# Nanobody design against a putative pyridoxamine 5'-phosphate oxidase domain

The target was the pyridoxamine 5'-phosphate oxidase putative domain-containing protein of an unclassified Candidatus Accumulibacter.

Target sequence: MDHASELVLDAAQIDFVCGGVSISAASCRADGLPSLMRAVGCRVAADRRTLNVLLAATPGAGVLDDVRQSGAVAVVFSQPSTHRTLQIKGRDARVVPPEAGDAELAARYRDAFVDELRPLGYPEHVIRTVLGWPADDLVVLQFTAHALFVQTPGPRAGEALAEGGVGGGAGSAGSGGAR

Starting nanobody (numbered sequentially along the chain): QVQLVESGGGLVQAGGSLRLSCAASGNIFGEYLMGWYRQTPGSQRELVATIYRGGTNFAGNTNYVDSVKGRFTISGDNAKNTVYLQMSSLKPEDTAVYYCNLLRLLGLGPGAIDYWGQGTQVTVSS

This is the structural model for those sequences.
Amino acid sequence: MDHASELVLDAAQIDFVCGGVSISAASCRADGLPSLMRAVGCRVAADRRTLNVLLAATPGAGVLDDVRQSGAVAVVFSQPSTHRTLQIKGRDARVVPPEAGDAELAARYRDAFVDELRPLGYPEHVIRTVLGWPADDLVVLQFTAHALFVQTPGPRAGEALAEGGVGGGAGSAGSGGAR
Amino acid sequence: QVQLVESGGGLVQAGGSLRLSCAASGNIFGEYLMGWYRQTPGSQRELVATIYRGGTNFAGNTNYVDSVKGRFTISGDNAKNTVYLQMSSLKPEDTAVYYCNLLRLLGLGPGAIDYWGQGTQVTVSS
């Protein structure tokens, strides 16, 4: 059992990544440019370390192709109202079919994100346009949390929570905040 | 800065068709939403249709107000940074000034920036 297999999300982190926050998934080939796509929901398995990130397959083809080749993924969860940000990386990512209920999960995610952005002045139709993927185009990026980075505004900004493969991701963005 | 130039408005009889165009120029990058809004005198601007452009490929996600569904189609030309509104089966109540809008999403955080065109008149005679 290596150190990465014991990385688990706490309850607050699970609520955050499964809530109405902005979700961006990125991957790359070994020597290629990064690919990036906005996701439309997330669920965390009972082990609190397996993430299932919902994407639309057609617009996400670039990310999916890179994941199939490299297994590498970085997912950024960011709350627009507070700038609270959690980045989770995996090295075992796979593309799997959606499970029953994932269409409804994506719908609940859209509703939650509309509520998050309403105080910021975004009309509901803007968010529903951005996230308006058909349910029959959904796929899932499934991966084990390998590294976790937190940027939380306030006195604990920049604290590392857990580290594994830290040097591989997008630029250090300064602080790998921790919780 | 972004500039938006609308064209294609005019006078048309009920049941007719028009195609509006909005060409965007300037520093256009990242995620954005383009769309059409309309306004009659004494009323607020109302949504007509929007199209999302973002990601590694532009997704063609669209949204329409109920009163135009099935009659109007929004589309885009990525190479020209242009969006179109194909209006069919026009009714006198579609008479309005039609405005193009571009909303730069800035990661859907605070401070999104929108840009408006000058407007183009559409008049549908009965």

Every structure and binding outcome described here was predicted by computation, and none was measured.

## Leu108 in CDR3 and the target's Arg38

The first candidate carried Tyr52→Phe, Gly55→Asp, Leu108→Gly and Pro110→Arg. In CDR2, Tyr52 had rested on the target's Thr129 and Val130, while Gly55 had no lasting contact. In CDR3, Leu108 had nestled among the target's Arg38, Phe113, Leu117 and Tyr122, and Pro110 against its Leu120. The set was expected to reduce affinity greatly. No reliable binding geometry emerged, perhaps because glycine left a largely hydrophobic patch uncovered.

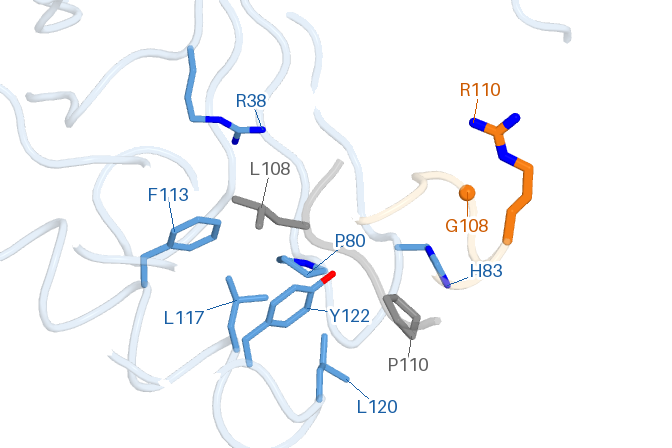
Leu108→Gly and Pro110→Arg overlaid on the earlier pose, with old side chains gray, new ones orange and target residues, including Phe113, Leu117, Leu120 and Tyr122, blue. Only one of the repeated predictions is pictured each time, with dashes for its possible hydrogen bonds; a bond that most other predictions lack is treated as absent in the text.

Tyr52→Phe next came with Gly55→Ser, Ala59→Arg and Leu108→Val. Ala59 had lain against the target's Trp133. Affinity was expected to fall relative to the starting design, and the pose was uncertain. Valine is hydrophobic but shorter than leucine, so it may have reached less of the patch.

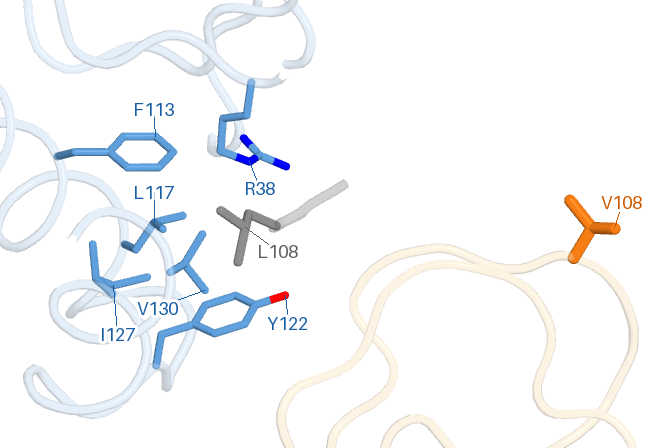
Leu108→Val overlaid on the earlier pose, near the target's Arg38, Phe113, Leu117 and Tyr122.

Another candidate paired Glu31→Gln with Leu108→Glu. Glu31, in CDR1, had formed a salt bridge with the target's Arg38. A large reduction in affinity was expected, and the nanobody could not be placed with confidence. Glutamine cannot supply the bridge's negative charge, and glutamate at 108 would probably be costly to bury against the target's Phe113 and Leu117.

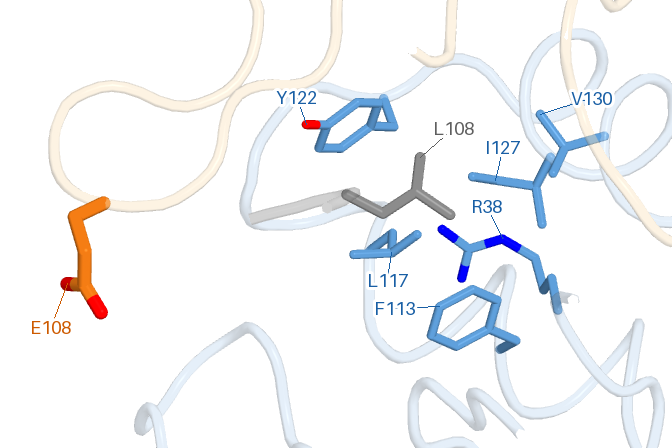
Leu108→Glu overlaid on the earlier pose, with the target's Arg38, Phe113, Leu117 and Tyr122.

Glu31→Lys, Tyr52→Phe, Leu108→Met and Ala112→Gly altered the same contacts, along with Ala112's packing on the target's Tyr122. These mutations were expected to reduce affinity and gave no dependable pose. Methionine is a conservative replacement for leucine, but lysine facing the target's Arg38 could have turned attraction into repulsion.

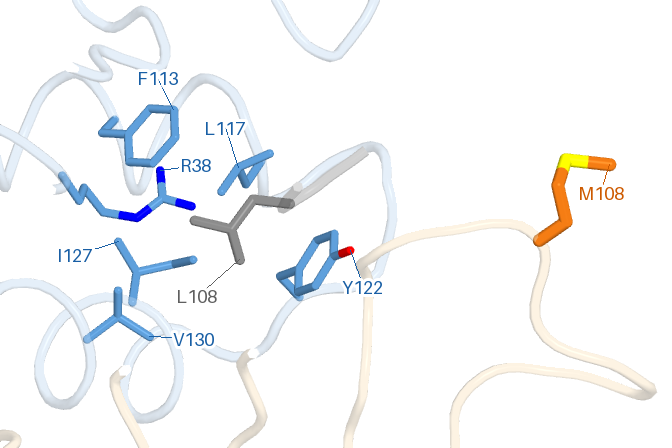
Leu108→Met overlaid on the earlier pose, beside the target's Phe113, Leu117 and Tyr122.

## CDR1 and CDR2 along the target's Val126–Val130 helix

Leu33→Ile, Ile51→Leu, Thr56→Ser and Ala59→Val were tried together. Leu33 had sat on the target's Val126 and Thr129, Ile51 had grazed Thr129, Ala59 had met Trp133, and Thr56 had no regular partner. Lower affinity was expected, with the binding mode unresolved. These swaps largely preserved chemistry, so side-chain shape may have mattered.

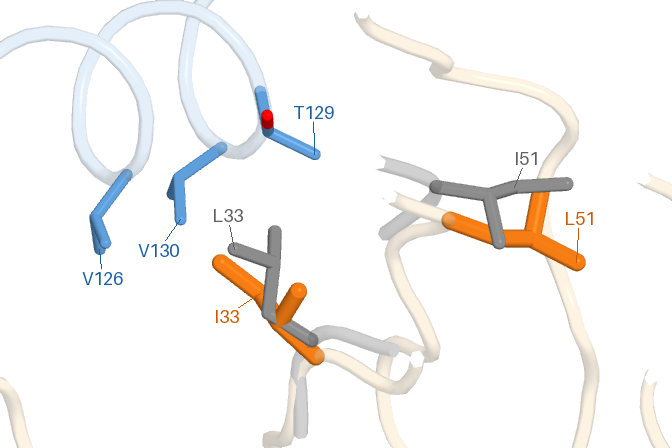
Leu33→Ile and Ile51→Leu with the target's Val126, Thr129 and Val130.

The next candidate combined Leu33→Phe, Gly55→Ala, Thr56→Gln and Leu105→Tyr. Like Leu33, Leu105 was at the interface, where it packed on the target's Tyr122 and hydrogen-bonded to it through the backbone. The combination was expected to reduce affinity sharply. No credible pose was found, possibly because aromatic rings crowded spaces that had accommodated leucine.

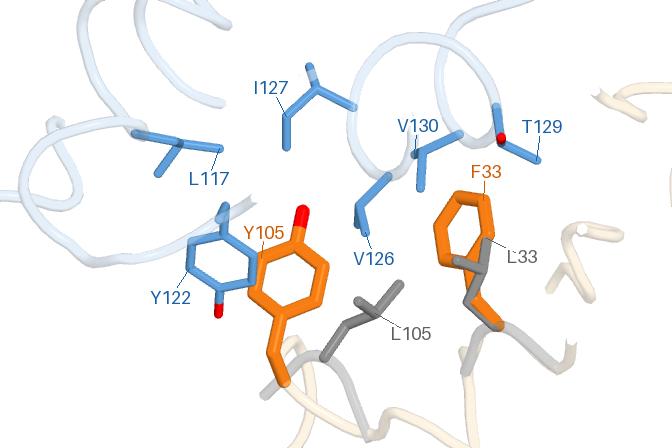
Leu105→Tyr and Leu33→Phe overlaid on the earlier pose, near the target's Tyr122, Val126 and Thr129.

Glu31→Val and Thr56→Phe replaced the partner of the target's Arg38 and a residue with no consistent contact. Affinity was expected to drop steeply, and the placement was unreliable. Losing the salt bridge was a plausible cause, although the bulky phenylalanine could have contributed.

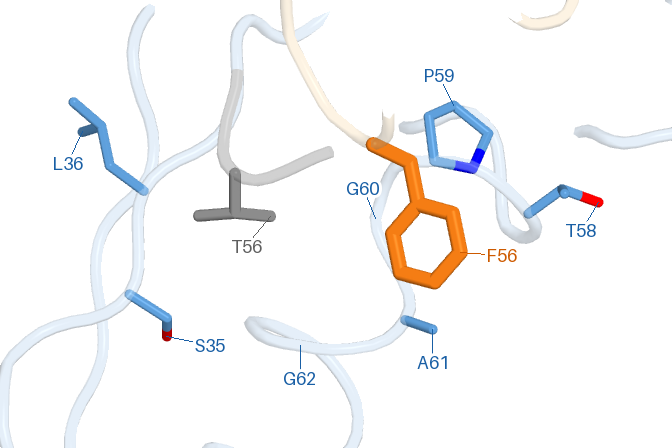
Thr56→Phe overlaid on the earlier pose, near the target's Leu36, Thr58 and Pro59.

## The CDR3 loop and the target's Tyr122

Tyr52→Phe and Leu108→Gly recurred with Leu106→Pro and Gly107→Pro. Unlike Tyr52 and Leu108, Leu106 had no persistent contact, and Gly107 only brushed the target's Arg38. This candidate was expected to reduce affinity substantially and yielded no trustworthy pose. Removing the Leu108 side chain while constraining the loop with adjacent prolines may have spoiled its fit.

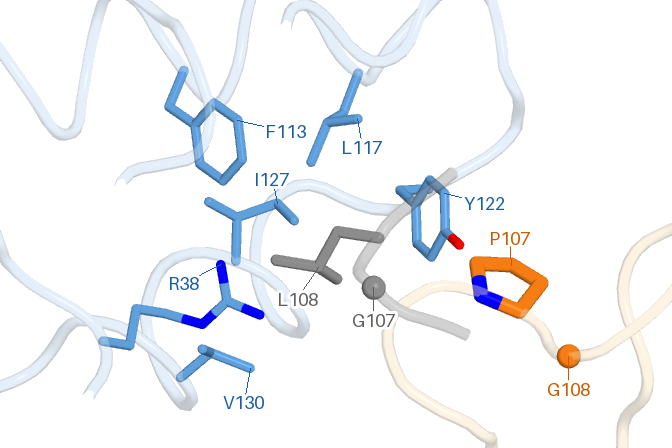
Leu108→Gly and Gly107→Pro overlaid on the earlier pose, with the target's Arg38, Phe113, Leu117 and Tyr122.

Leu106→Arg and Asp114→Asn changed two CDR3 residues that had no steady contact with the target. The pair was expected to enhance affinity, and both were carried forward in the best design so far. Arg106 only skimmed the target's Gly174, Ser175 and Gly176, and Asn114 still had no stable partner. The pose shifted, bringing the nanobody's Asn57 onto the target's Met37 and Pro59, and its Phe58 onto Trp133. Meanwhile, Tyr52 left the target's Thr129, and the framework's Asn61 lost its hydrogen bond to the target's Val130 backbone. The benefit may therefore have been indirect.

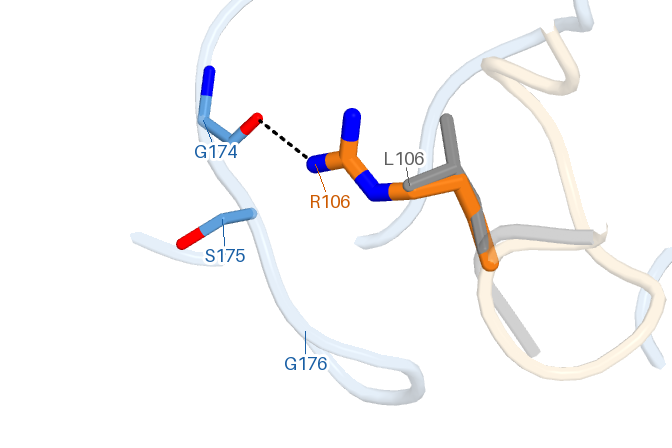
Leu106→Arg with the old binder overlaid on the new pose, near the target's Gly174, Ser175 and Gly176.

On this background, Tyr52→Arg and Leu105→Phe altered Tyr52's packing on the target's Val130 and Leu105's contacts with its Tyr122. A major loss of affinity was expected, and no convincing pose remained. Arginine is a poor match for a valine surface, and phenylalanine, like tyrosine earlier, may have been too bulky at 105.

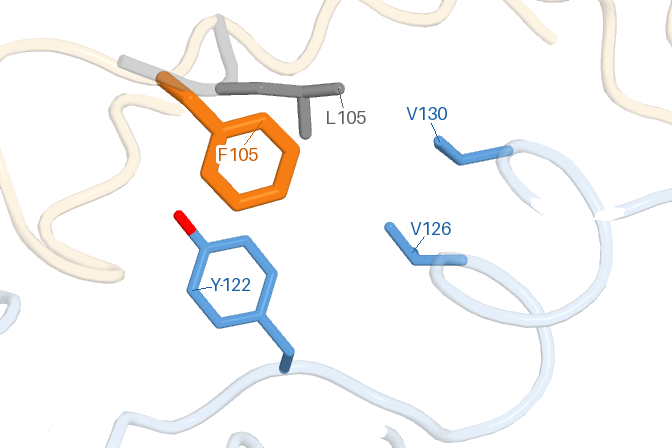
Leu105→Phe overlaid on the earlier pose, with the target's Tyr122, Val126 and Val130.

Leu33→Val, Thr56→Glu, Gly107→Pro and Pro110→Asn followed. Leu33 had covered the target's Val126 and Thr129, and Thr56 had grazed its Arg38, while Gly107 and Pro110 had no lasting contacts in this pose. The mutations were expected to enhance affinity, and all four joined the best design so far.

Val33 stayed on the target's Val126, and Glu56 had no regular partner. Pro107 lightly touched the target's Tyr122 and Arg179, and Asn110 its His83. As the pose shifted, Asn61 regained its hydrogen bond to the target's Val130 backbone and both bonded to and packed on Trp133. Asn57 left the target's Met37 and Pro59, and Leu105 lost its backbone hydrogen bond to Tyr122. A smaller residue at 33 and a relocated proline may have reseated the nanobody, though no single mutation could be credited.

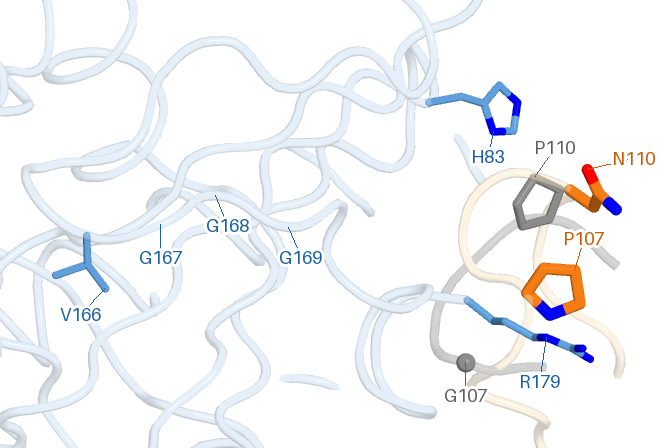
Pro110→Asn and Gly107→Pro near the target's His83 and Arg179.

The next candidate added Tyr52→His, Arg106→His, Leu108→Ala and Gly111→Arg. Tyr52 had packed on the target's Val130 and Trp133, and Arg106 had brushed its Leu36 and Arg179. Leu108 had lain on the target's Pro80, Leu117 and Tyr122, and the backbones of both Leu108 and Gly111 had hydrogen-bonded to Tyr122. Affinity was expected to decline. His52 retained only the target's Val130, His106 had no steady contact, and Ala108 made just a backbone hydrogen bond to His83. Arg111 merely grazed the target's Pro119, Leu120 and Tyr122. The lost packing and Tyr122 bonds were the likely cost.

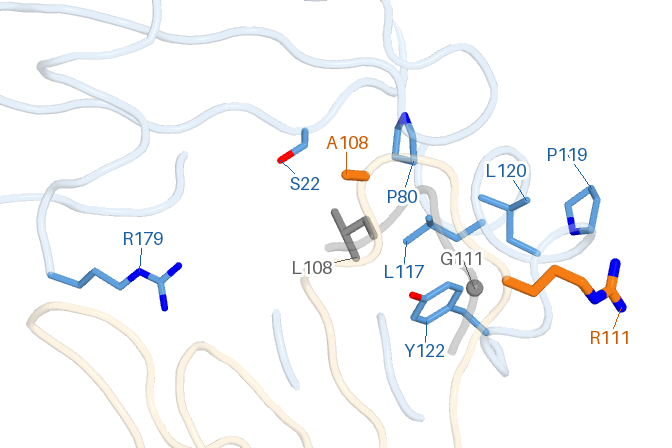
Leu108→Ala and Gly111→Arg with the target's Pro80, Leu117, Leu120 and Tyr122.

Glu56→Ser was paired with Ala112→Asp. Glu56 had no stable partner, whereas Ala112 had packed on the target's Gly121 and Tyr122 and shared a backbone-to-backbone hydrogen bond with its Leu120. The pair was expected to reduce affinity. Ser56 brushed the target's Leu36, but Asp112 no longer held any steady contact. Although Leu105 reached the target's Val130, Leu108 left Pro80 and Leu117, and Asn61 lost its bond to Trp133. A charged side chain probably fitted poorly where alanine had lain close to the target's loop.

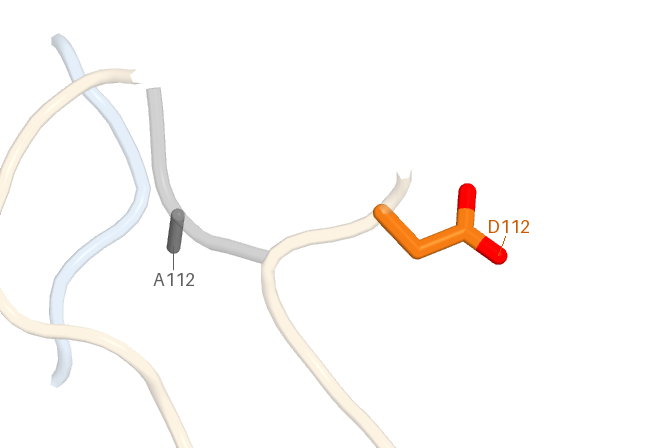
Ala112→Asp with the old binder overlaid on the new pose and no target residue near enough to draw.

## Contacts spanning the target's Arg38, Val126 and Trp133

Glu31→Arg, Leu103→Ser, Arg104→Gly and Gly109→Ser came next. Glu31 had paired with the target's Arg38, and Leu103 had packed on its Tyr122 and Val126. Arg104 had only skimmed the target's Tyr122, and Gly109 its Pro80, His83 and Leu120. The set was expected to reduce affinity severely and left the pose undetermined. Reversing the charge at 31 and removing hydrophobic bulk at 103 were both plausible causes.

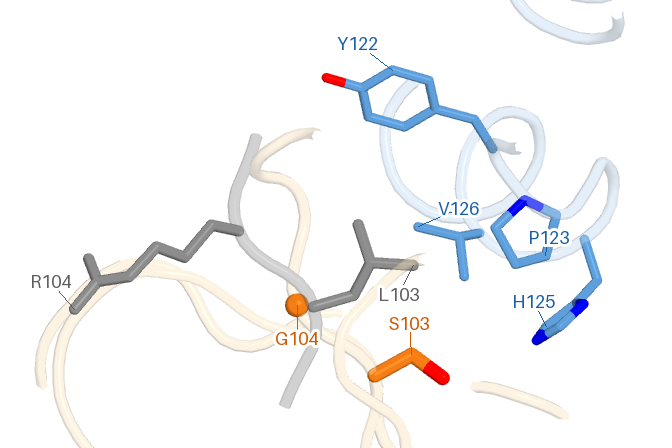
Leu103→Ser and Arg104→Gly near the target's Tyr122, His125 and Val126.

Tyr52→Glu and Arg106→Gly replaced the ring lying on the target's Val130 and Trp133 and an arginine with only glancing contacts. Much lower affinity was expected, with no well-defined pose. Glutamate probably could not stand in for an aromatic ring on that nonpolar surface.

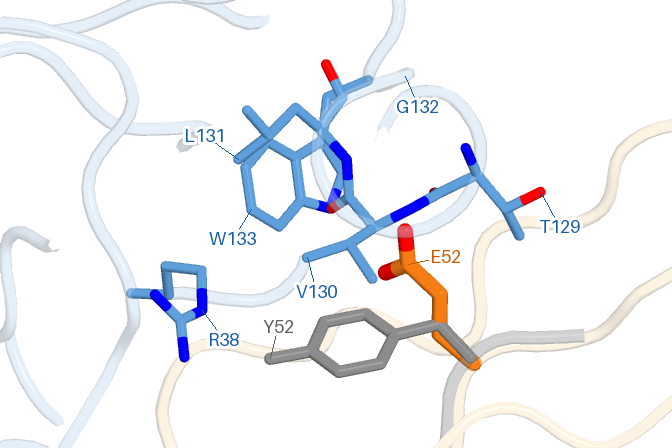
Tyr52→Glu overlaid on the earlier pose, with the target's Thr129, Val130 and Trp133.

Another candidate carried Val33→Thr, Tyr52→Phe, Phe58→Leu and Pro107→Arg. Val33 had met the target's Val126, Tyr52 its Val130 and Trp133, and Pro107, faintly, its Tyr122 and Arg179. Phe58 no longer had a steady contact. Affinity was expected to fall sharply. The nanobody adopted a different pose, with Thr33 on the target's Tyr122, Phe52 on Gly121, Tyr122 and Pro123, and Leu58 on Pro123 and His125. Arg107 packed on the target's Val130 and Trp133 and hydrogen-bonded to the backbone of Thr129 and Gly132. These new contacts apparently did not make up for the former arrangement.

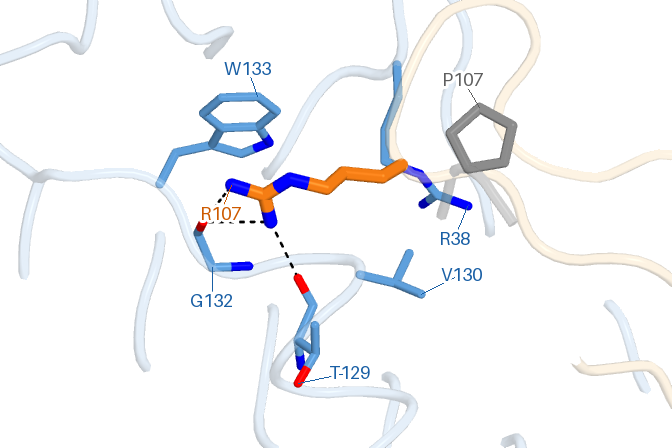
Pro107→Arg with the old binder overlaid on the new pose, near the target's Thr129, Val130, Gly132 and Trp133.

Leu103→Ala and Arg106→Tyr changed the leucine spanning the target's Tyr122 and Val126 and the arginine grazing its Leu36 and Arg179. They were expected to reduce affinity considerably. Ala103 reached only the target's Val126, and Tyr106 brushed Ser22 and Arg38. Leu105 gained the target's Val130, but the hydrogen bonds from Asn61 to Trp133 and from Leu108 to Tyr122 disappeared, as did the framework Asn63's packing on Thr129. As with serine, a small residue at 103 may have left Tyr122 poorly supported.

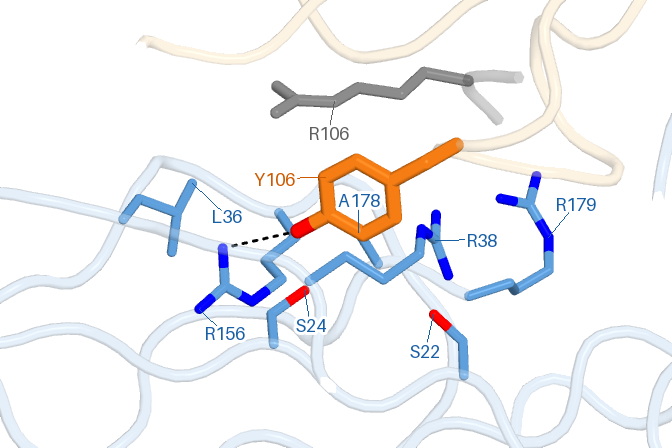
Arg106→Tyr near the target's Ser22, Leu36, Arg38 and Arg179.

Val33→Ile and Gly111→Arg enlarged the residue resting on the target's Val126 and the glycine whose backbone bonded to its Tyr122. A large decrease in affinity was expected. Ile33 spread over the target's Val126, Thr129 and Val130, while Arg111 again only grazed Pro119, Leu120 and Tyr122. The hydrogen bonds from Asn61 to the target's Trp133 and from Leu108 to its Tyr122 were also lost. Wider packing at 33 thus did not ensure a better fit, and arginine may have disturbed a loop shape that glycine allowed.

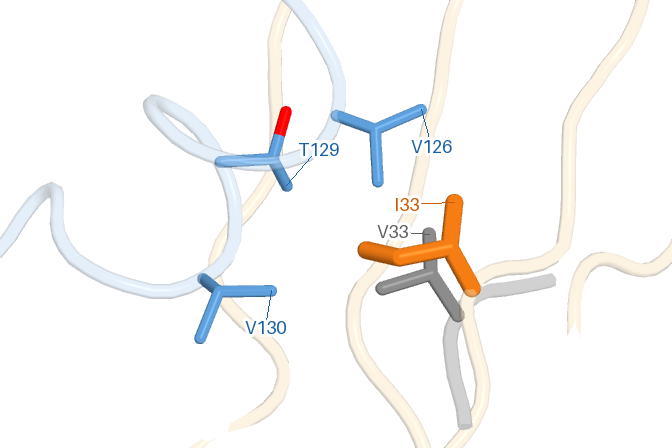
Val33→Ile against the target's Val126, Thr129 and Val130.

## The resulting interface

The best design overall carried Leu33→Val, Thr56→Glu, Leu106→Arg, Gly107→Pro, Pro110→Asn and Asp114→Asn. It was expected to enhance affinity greatly over the starting nanobody, although its interface was predicted with only moderate confidence.

Final nanobody: QVQLVESGGGLVQAGGSLRLSCAASGNIFGEYVMGWYRQTPGSQRELVATIYRGGENFAGNTNYVDSVKGRFTISGDNAKNTVYLQMSSLKPEDTAVYYCNLLRLRPLGNGAINYWGQGTQVTVSS

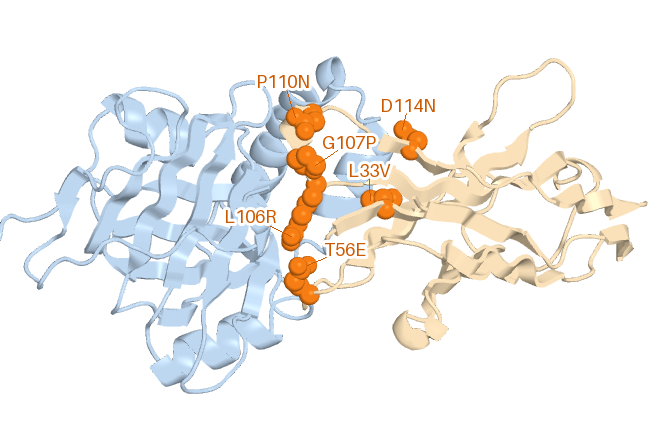
The whole final complex, with the target pale blue, the nanobody pale orange and side chains that differ from the start as orange spheres.

Because mutations always came in groups, the preferences at individual positions remained inferences. Around the target's Tyr122, the predictions favored leucines at nanobody positions 103, 105 and 108, with Leu108 also covering the target's Pro80 and Leu117. They favored the small Gly111 and Ala112, whose backbones hydrogen-bonded to the target's Tyr122 and Leu120, respectively. Opposite the target's Arg38, they favored the negative charge of Glu31.

Along the target's helix and the loop beyond it, the predictions favored a compact hydrophobic Val33 on Val126 and an aromatic Tyr52 on Val130 and Trp133. Several unmutated nanobody residues also carried the interface: Tyr37 and Leu47 met the target's His125, Thr50 and Asn63 met its Thr129, and Asn61 hydrogen-bonded to Trp133 and the backbone of Thr129 and Val130.

The predictions favored keeping these contacts while varying peripheral positions such as 56, 106, 107, 110 and 114, though not every change there fared well. They argued against removing the negative charge at 31, shrinking Leu103 or Leu108, placing aromatic rings at 33 or 105, and introducing charges at 52, 108, 111 or 112.